User: How does a small helical binder grip a surface where greasy side chains lie among charged and polar ones? My target is a response regulator from Actinomycetota.

Target: MSSIPVVDDEPAILRTMGINLRARGYRVQLAANGHQALASAERYPPDVVVLDLGLPDMDGIEVIRRLRLRTEVPIIILSARTAESEKVTALDAGGNDYVSKPCGMDELMARVRAALRAQATAGREGVVETADFSVDLAARRVRRGEGDLHLTSTEWRIVELLARHPGELVTQRELLDHVWGLKDVKTNYLRVFMVAIRRKLEPDPAHPRYFVTEPGSGIRFVPEGVNARTVKP

Starting 76-residue minibinder: SEAEKMLRRIKKFGKLIMEDLNGDWSDYTPEEKKAKLEATIENLKSLIEKFKKEGKPENEKIIKLLEKYLKIVEAQ

Predicted complex (target, then binder):
């Protein structure tokens, strides 16, 4: 059930939005001012924030900035302010959508649904999918089929770096420096860990699809998988 | 100083070696485990040789630390 704090100093607006959002199955927190909004967001983590800028106790832009210290969820700004500079300031502070008052309830609900869809898509950020496994960077987990695969600390650090740069060549020097903190480590050290990583993650470790060595250069993680075998020079 | 920066890097390297040694080896074949230990020993010896060849007095702490890790890994 999605949690939607609504922040507006007009009691009739809070009541109307609360009724309509709750009727659609959302969990709603009503806040009449900026300090209430910030306290509510700390206590009840939001999924989308609906925020009026014209608050009695503080600047609504400051509420946006304070929210952004702890959350990246969508903020829909609902405001009677029409100046372009104020709209730009609100969006630059971290607002995601700016809606002029008056706004029909059906339009507002559609914007809430759109923000929730974008939040669901963003919640999948940090997961790199392949046909054979997934790398969840936030959870520090690799999954194959229905289960998690165990990686050692060093194996995880290698996979993490590669998965943050999908499709890109990561040089041997970059890998050695980021993983071990030393550029003077011999490259055969990396090879030993890559043997184990490929055995655990590749469907055929002898002919890797996902962790492709570029001889003399580095490793490329290809989530789509390569179809042709690289001929070594 | 450059010596202090290098010592911090060597400590990070050694910490990672220890984390892996204290971790779960059940996922490794005997051949992979042997190759990993041998490669670790080879790299530690190579680093010790490099810092000894530089001949700098400030490398003494670095060499001693590397020699400590080498002994631990060789005991595996």
């Amino acid at each position: 059930m999605s949690s939607i704090p609504v922040v507006d100093d007009e009691p009739a607006i809070l009541r109307t939005m609360g009724i309509n959002l709750r009727a659609r199955g959302y969990r709603v927190q009503l806040a009449a001012n900026g300090h209430q909004a910030l306290a509510s967001a700390e206590r009840y983590p939001p999924d989308v924030v609906v925020l009026d800028l014209g608050l009695p106790d503080m600047d609504g832009i400051e509420v946006i900035r304070r929210l952004r210290l702890r959350t990246e969820v969508p903020i829909i700004i609902l405001s009677a302010r029409t100046a372009e500079s104020e709209k730009v300031t609100a969006l630059d502070a971290g607002g995601n959508d700016y809606v002029s008052k008056p706004c029909g309830m059906d339009e507002l609900m559609a914007r809430v649904r759109a923000a929730l869809r974008a939040q669901a898509t963003a919640g999948r950020e940090g997961v790199v999918e392949t046909a054979d496994f997934s790398v969840d960077l936030a959870a520090r987990r690799v999954r194959r089929g229905e289960g998690d695969l165990h990686l050692t600390s060093t194996e995880w650090r290698i996979v993490e770096l590669l998965a943050r740069h999908p499709g890109e060549l990561v040089t041997q020097r970059e890998l050695l420096d980021h993983v071990w903190g030393l550029k003077d480590v011999k490259t055969n050290y990396l090879r030993v860990f890559m043997v184990a990583i490929r055995r655990k993650l590749e469907p055929d470790p002898a002919h890797p699809r996902y962790f492709v060595t570029e001889p003399g250069s580095g490793i490329r993680f290809v989530p789509e998988g390569v179809n042709a075998r690289t001929v070594k020079p | 100083s450059e010596a202090e920066k290098m010592l911090r890097r060597i400590k990070k390297f050694g910490k990672l070696i220890m984390e892996d040694l204290n971790g779960d080896w059940s996922d490794y074949t005997p051949e992979e485990k042997k190759a990993k230990l041998e490669a670790t020993i080879e790299n530690l010896k190579s680093l010790i040789e490099k810092f000894k060849k530089e001949g700098k007095p400030e490398n003494e702490k670095i060499i001693k630390l590397l020699e400590k890790y080498l002994k631990i890994v060789e005991a595996q």

Reply: It has to cover nonpolar surface while giving buried polar groups partners in place of water. All structures and outcomes here are computed, with no experiment to confirm them. Residues numbered above 76 belong to the target, and the others discussed are the binder's.

User: Binder K12 grazes target H178, while E42 forms a salt bridge with K186 and a hydrogen bond with N188. Would ordering K12R+E42D give me a better binder?

Reply: No, a predicted equivalent, so the parent sequence stays. R12 has no steady partner. The shorter D42 loses N188 but keeps the K186 bridge, which may suffice.

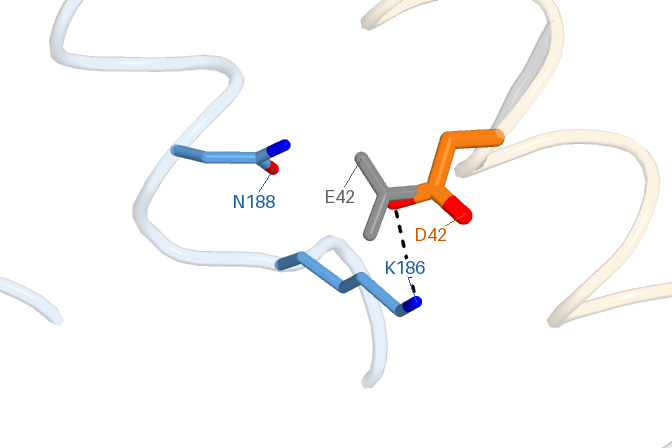
E42D near target K186 and N188, with the old binder overlaid on the new pose, the old side chain gray, the new orange and target residues blue. In every panel, a dashed line is a polar contact in that particular model; only those that persist from model to model count as bonds in the text.

User: D24 only brushes target H150, as S46 does K186. D24V+S46A: keep or toss, binding-wise?

Reply: Either. Predicted binding is about the same, and the parent sequence stands. V24 makes no lasting contact and A46 still skims K186. Contacts shift elsewhere, but both positions seem peripheral.

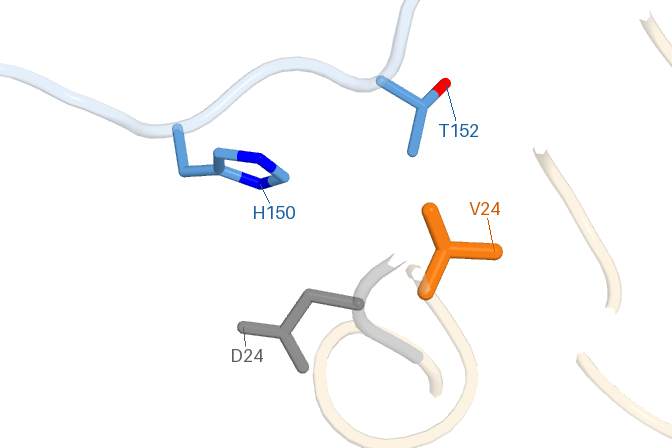
D24V beside target H150 and T152.

User: D20 hydrogen-bonds to target T154, backbone included. Loop residue Y28 lies against T152, E155 and A196, hydrogen-bonding to E155. Assess whether D20F+Y28W is likely to gain or lose affinity.

Reply: Likely to lose a great deal, so it is dropped. The binder cannot be placed reliably, leaving no contacts to interpret. Phenylalanine cannot supply aspartate's hydrogen bonds, and tryptophan may crowd the loop; either could be responsible.

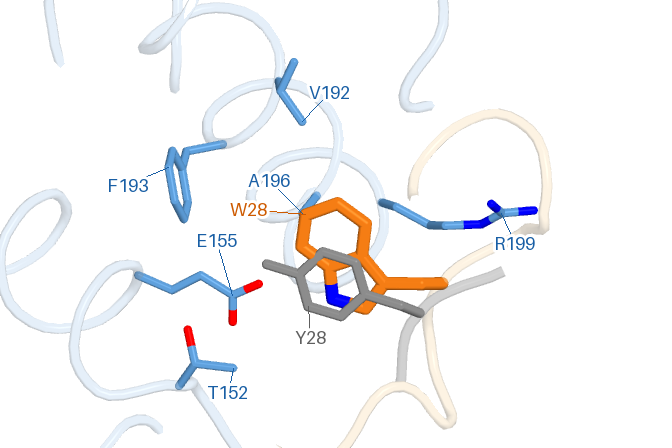
Y28W among target T152, E155, A196 and R199.

User: K36, on the binder's second helix, rests against target F193. Would ordering K36F improve on what I have?

Reply: Yes, a better binder is predicted, and it becomes the parent sequence. F36 meets the same F193, whose ring probably prefers an aromatic neighbour to a flexible, charged one.

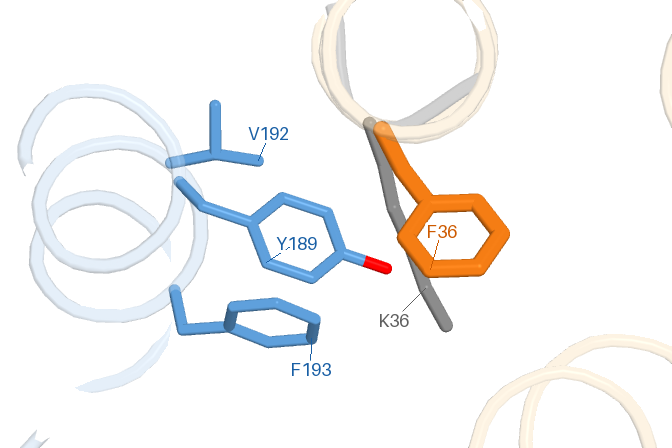
K36F near target Y189, V192 and F193, with the old binder overlaid on the new pose.

User: E32 touches target A196 and salt-bridges R199, while T40 contacts and hydrogen-bonds Y189. E32D+T40F: keep or toss?

Reply: Toss; predicted binding worsens sharply. D32 retains only the bridge. F40 meets Y189 and F193 without the hydrogen bond, and binder L16 and D20 lose contacts around T154. The bulky ring may shift the first helix, though this variant cannot separate the mutations.

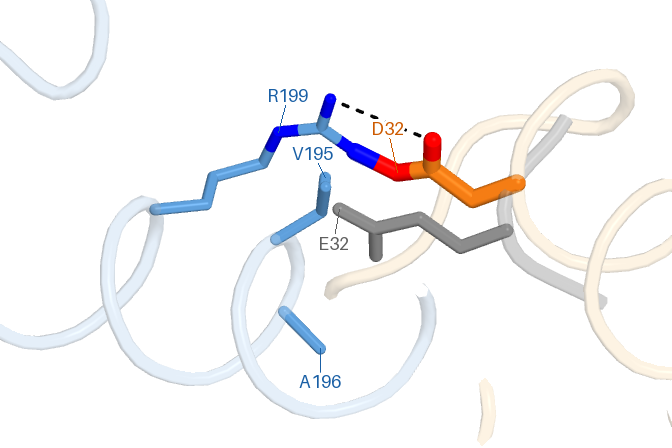
E32D beside target V195, A196 and R199.

User: E19 hydrogen-bonds to target S153, and A35 touches V192. Is E19M+A35I likely to gain or lose affinity?

Reply: Likely to lose affinity, so the parent sequence stays. M19 touches S153 without a hydrogen bond, and I35 still meets only V192. The lost bond or the added bulk could explain it.

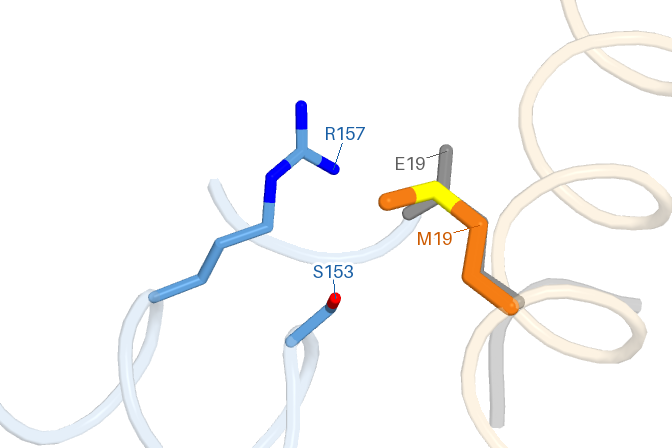
E19M near target S153 and R157.

User: N43, on the second helix, hydrogen-bonds to the backbone of target K186 and nestles against K186 and Y189. Would ordering N43Y give me a better binder?

Reply: No, a worse one by prediction, and it is set aside. Y43 reaches L182, V185 and Y189, but that nonpolar contact apparently cannot repay the lost backbone bond.

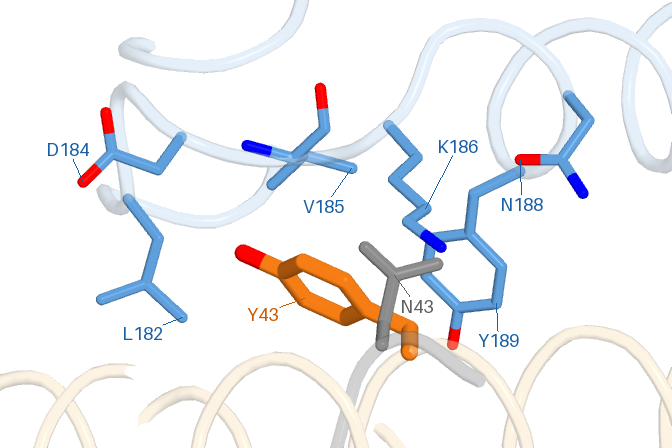
N43Y among target L182, V185, K186 and Y189.

User: And N43M, replacing that same backbone-bonding asparagine: keep or toss?

Reply: Toss; modelled binding worsens. M43 contacts target L182, V185, T187 and Y189, while binder K50 loses its D184 bridge. Both a ring and a flexible chain fall short, suggesting that the amide's hydrogen bond matters.

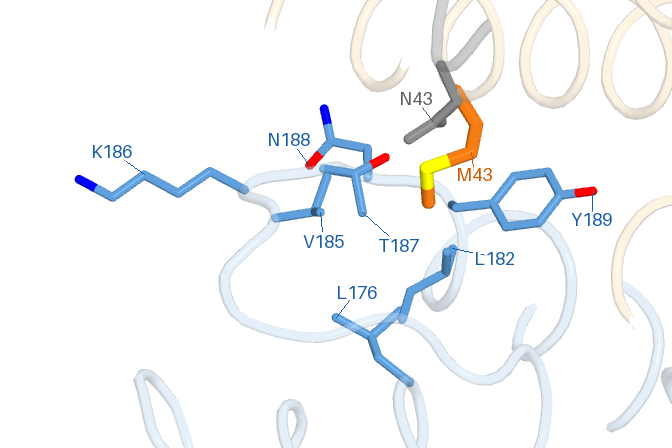
N43M among target L182, V185, K186, T187 and Y189.

User: F13, on the first helix, sits against target W180, L182 and Y189, and F36 against F193. Assess whether F13Y+F36W is likely to gain or lose affinity.

Reply: Likely to gain, making this the parent sequence. Y13 keeps its neighbours and adds a hydrogen bond to Y189, W36 stays on F193, and the binder's loop gains contacts with H150 and T152. The larger ring, the hydroxyl or both may help.

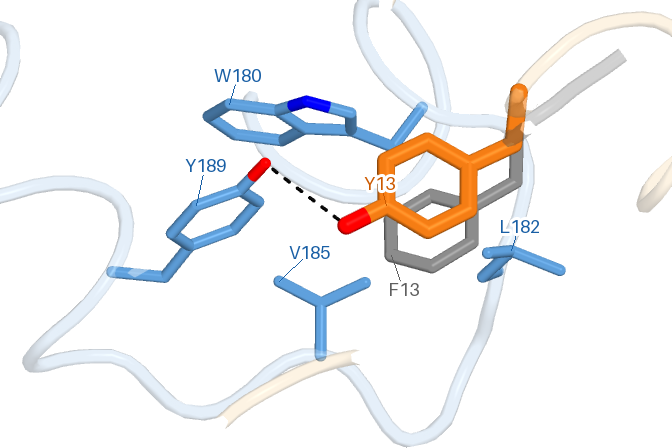
F13Y among target W180, L182, V185 and Y189.

User: Y13 has that Y189 bond. Y28 now touches target H150 and hydrogen-bonds to E155, K200 and the T152 backbone. Would ordering Y13F+Y28N give me a better binder?

Reply: Yes, a better binder is expected, and both mutations carry forward. F13 gives up the bond but touches V185. N28 keeps the E155 and K200 bonds, and binder D27 engages H150. A smaller polar residue may let the loop settle, though its effect is not isolated.

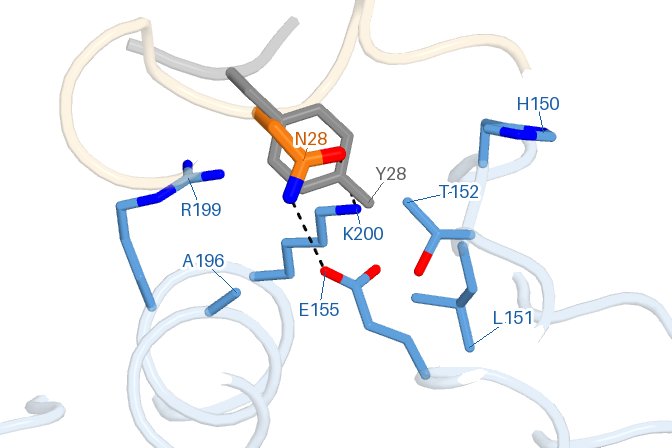
Y28N near target H150, T152, E155 and K200.

User: D20 hydrogen-bonds to target T154 and the backbones of S153 and T154, while D27 bonds to the H150 backbone and, through its own backbone, R199. D20N+D27S: keep or toss?

Reply: Toss; computed binding worsens. N20 still bonds to S153 and T154, and S27 to R199, but their bonds to the target backbone disappear. Aspartate plausibly accepts hydrogen bonds from backbone NH groups better at one or both positions.

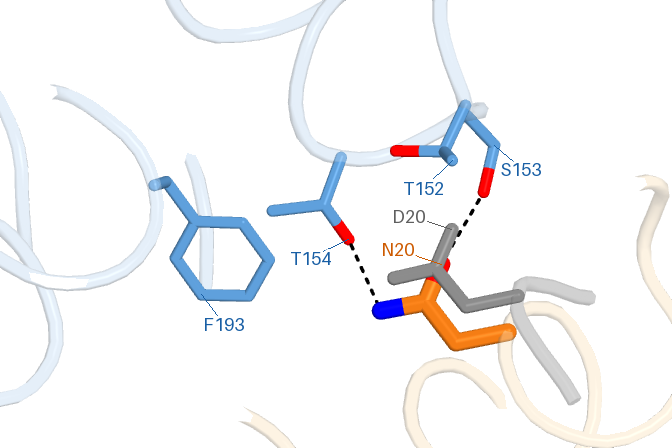
D20N beside target T152, S153 and T154.

User: F13 contacts target W180, L182, V185 and Y189, and L16 lies against S153, T154, R157 and V179. Is F13Y+L16D likely to gain or lose affinity?

Reply: Likely to lose heavily, so it is discarded. Y13 bonds to Y189 again, while D16 salt-bridges R157 but abandons leucine's other contacts. Since Y13 appears in an earlier improvement, the likelier cause is a charge where nonpolar cover is needed.

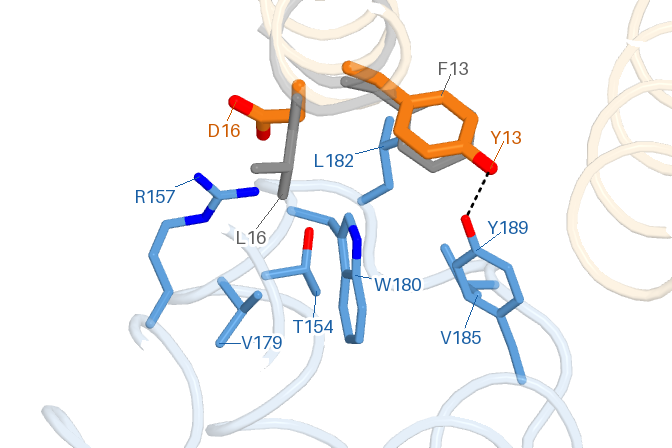
F13Y+L16D near target R157, V179, W180 and Y189.

User: E32 still touches target A196 and bridges to R199. Would ordering E32D alone give me a better binder?

Reply: No, an equivalent one is predicted, and E32 stays. D32 preserves the A196 contact and the bridge. This points to T40F as the problem in E32D+T40F, although the parent sequence differs.

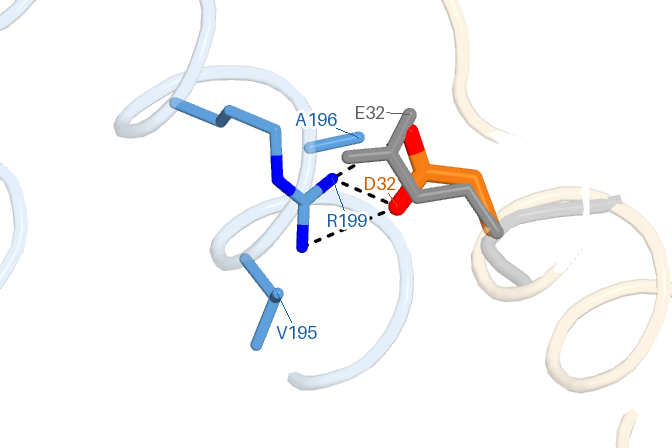
E32D with target V195, A196 and R199.

User: I17, on the first helix, just skims target Y189. I17L: keep or toss?

Reply: Either. Predicted binding is essentially unaffected, so I17 remains. L17 makes no persistent target contact, consistent with a marginal position.

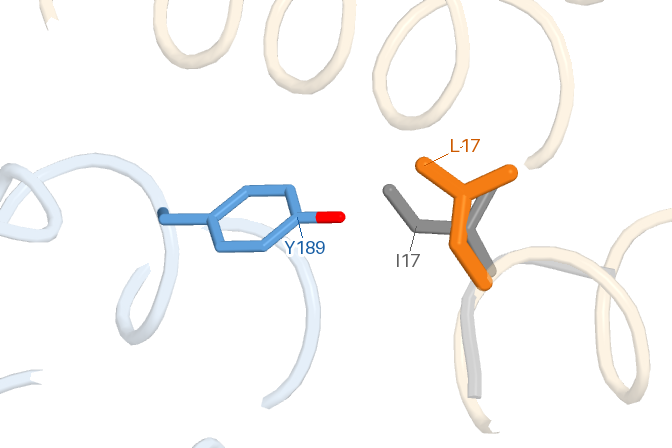
I17L near target Y189.

User: K50, on the second helix, salt-bridges target D184. Assess whether K50N is likely to gain or lose affinity.

Reply: Likely neither; predicted affinity holds, and the parent sequence is unchanged. N50 loses the contact, so the bridge seems to add little, perhaps because water competes for both charges.

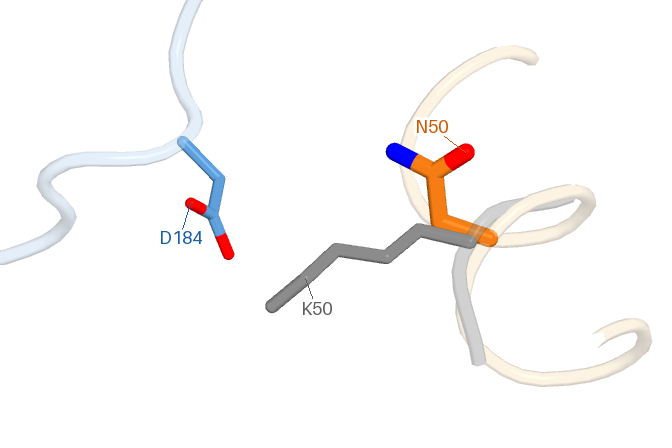
K50N near target D184.

User: R9 lightly brushes target W180, G181 and L182, and N28 hydrogen-bonds to E155 and K200. Would ordering R9Q+N28Y give me a better binder?

Reply: No, a worse one is predicted, and it is dropped. Q9 remains marginal. Y28 touches T152, E155, A196 and K200 but lacks the K200 hydrogen bond, and binder D27 loses H150. That fits a preference for asparagine, though R9Q may contribute.

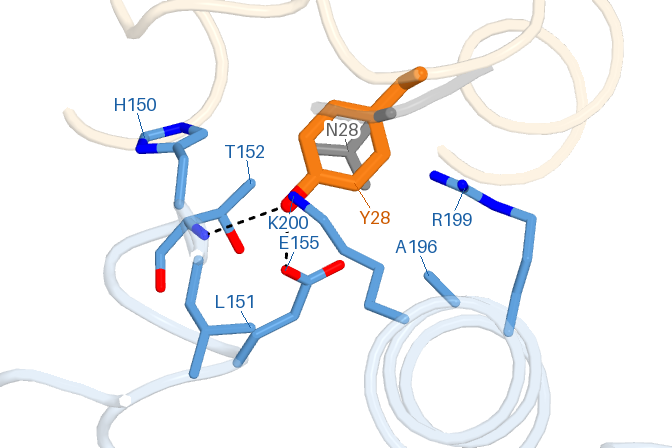
N28Y among target H150, T152, E155, A196 and K200.

User: Which design is best overall, and what does this target want?

Reply: The best carries Y28N+K36W relative to the start and is predicted to bind far better, with a confidently modelled interface.

Its sequence: SEAEKMLRRIKKFGKLIMEDLNGDWSDNTPEEKKAWLEATIENLKSLIEKFKKEGKPENEKIIKLLEKYLKIVEAQ

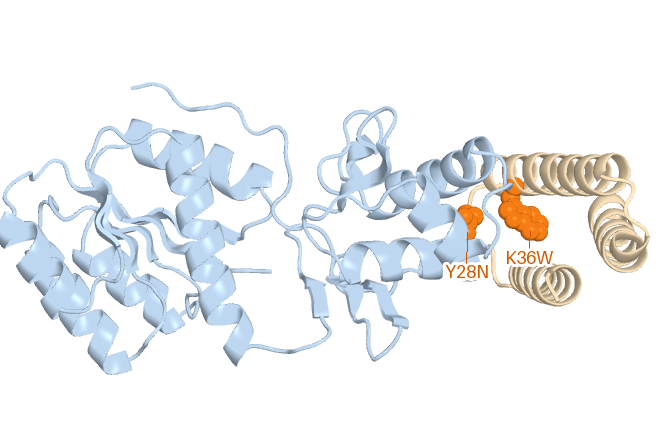
The final complex, with the target pale blue, the binder pale orange and the side chains of Y28N+K36W as orange spheres.

The predictions favor an aromatic residue at binder position 36 against target F193, the only gain traced to a single mutation. They also favor an aromatic at 13 against W180, L182 and Y189, and probably nonpolar leucine at 16 beside V179.

Around these, they favor compact hydrogen-bonding side chains: most clearly N43 at the K186 backbone and, judging from paired mutations, D20 at S153 and T154, D27 at H150, N28 at E155 and K200, and T40 at Y189. Either acid serves at 32 or 42, and positions 12, 17, 24, 46 and 50 tolerate the substitutions tried.

They argue against a charge at 16, a bulky ring at 40, and trading hydrogen bonds to the target backbone for extra nonpolar contact.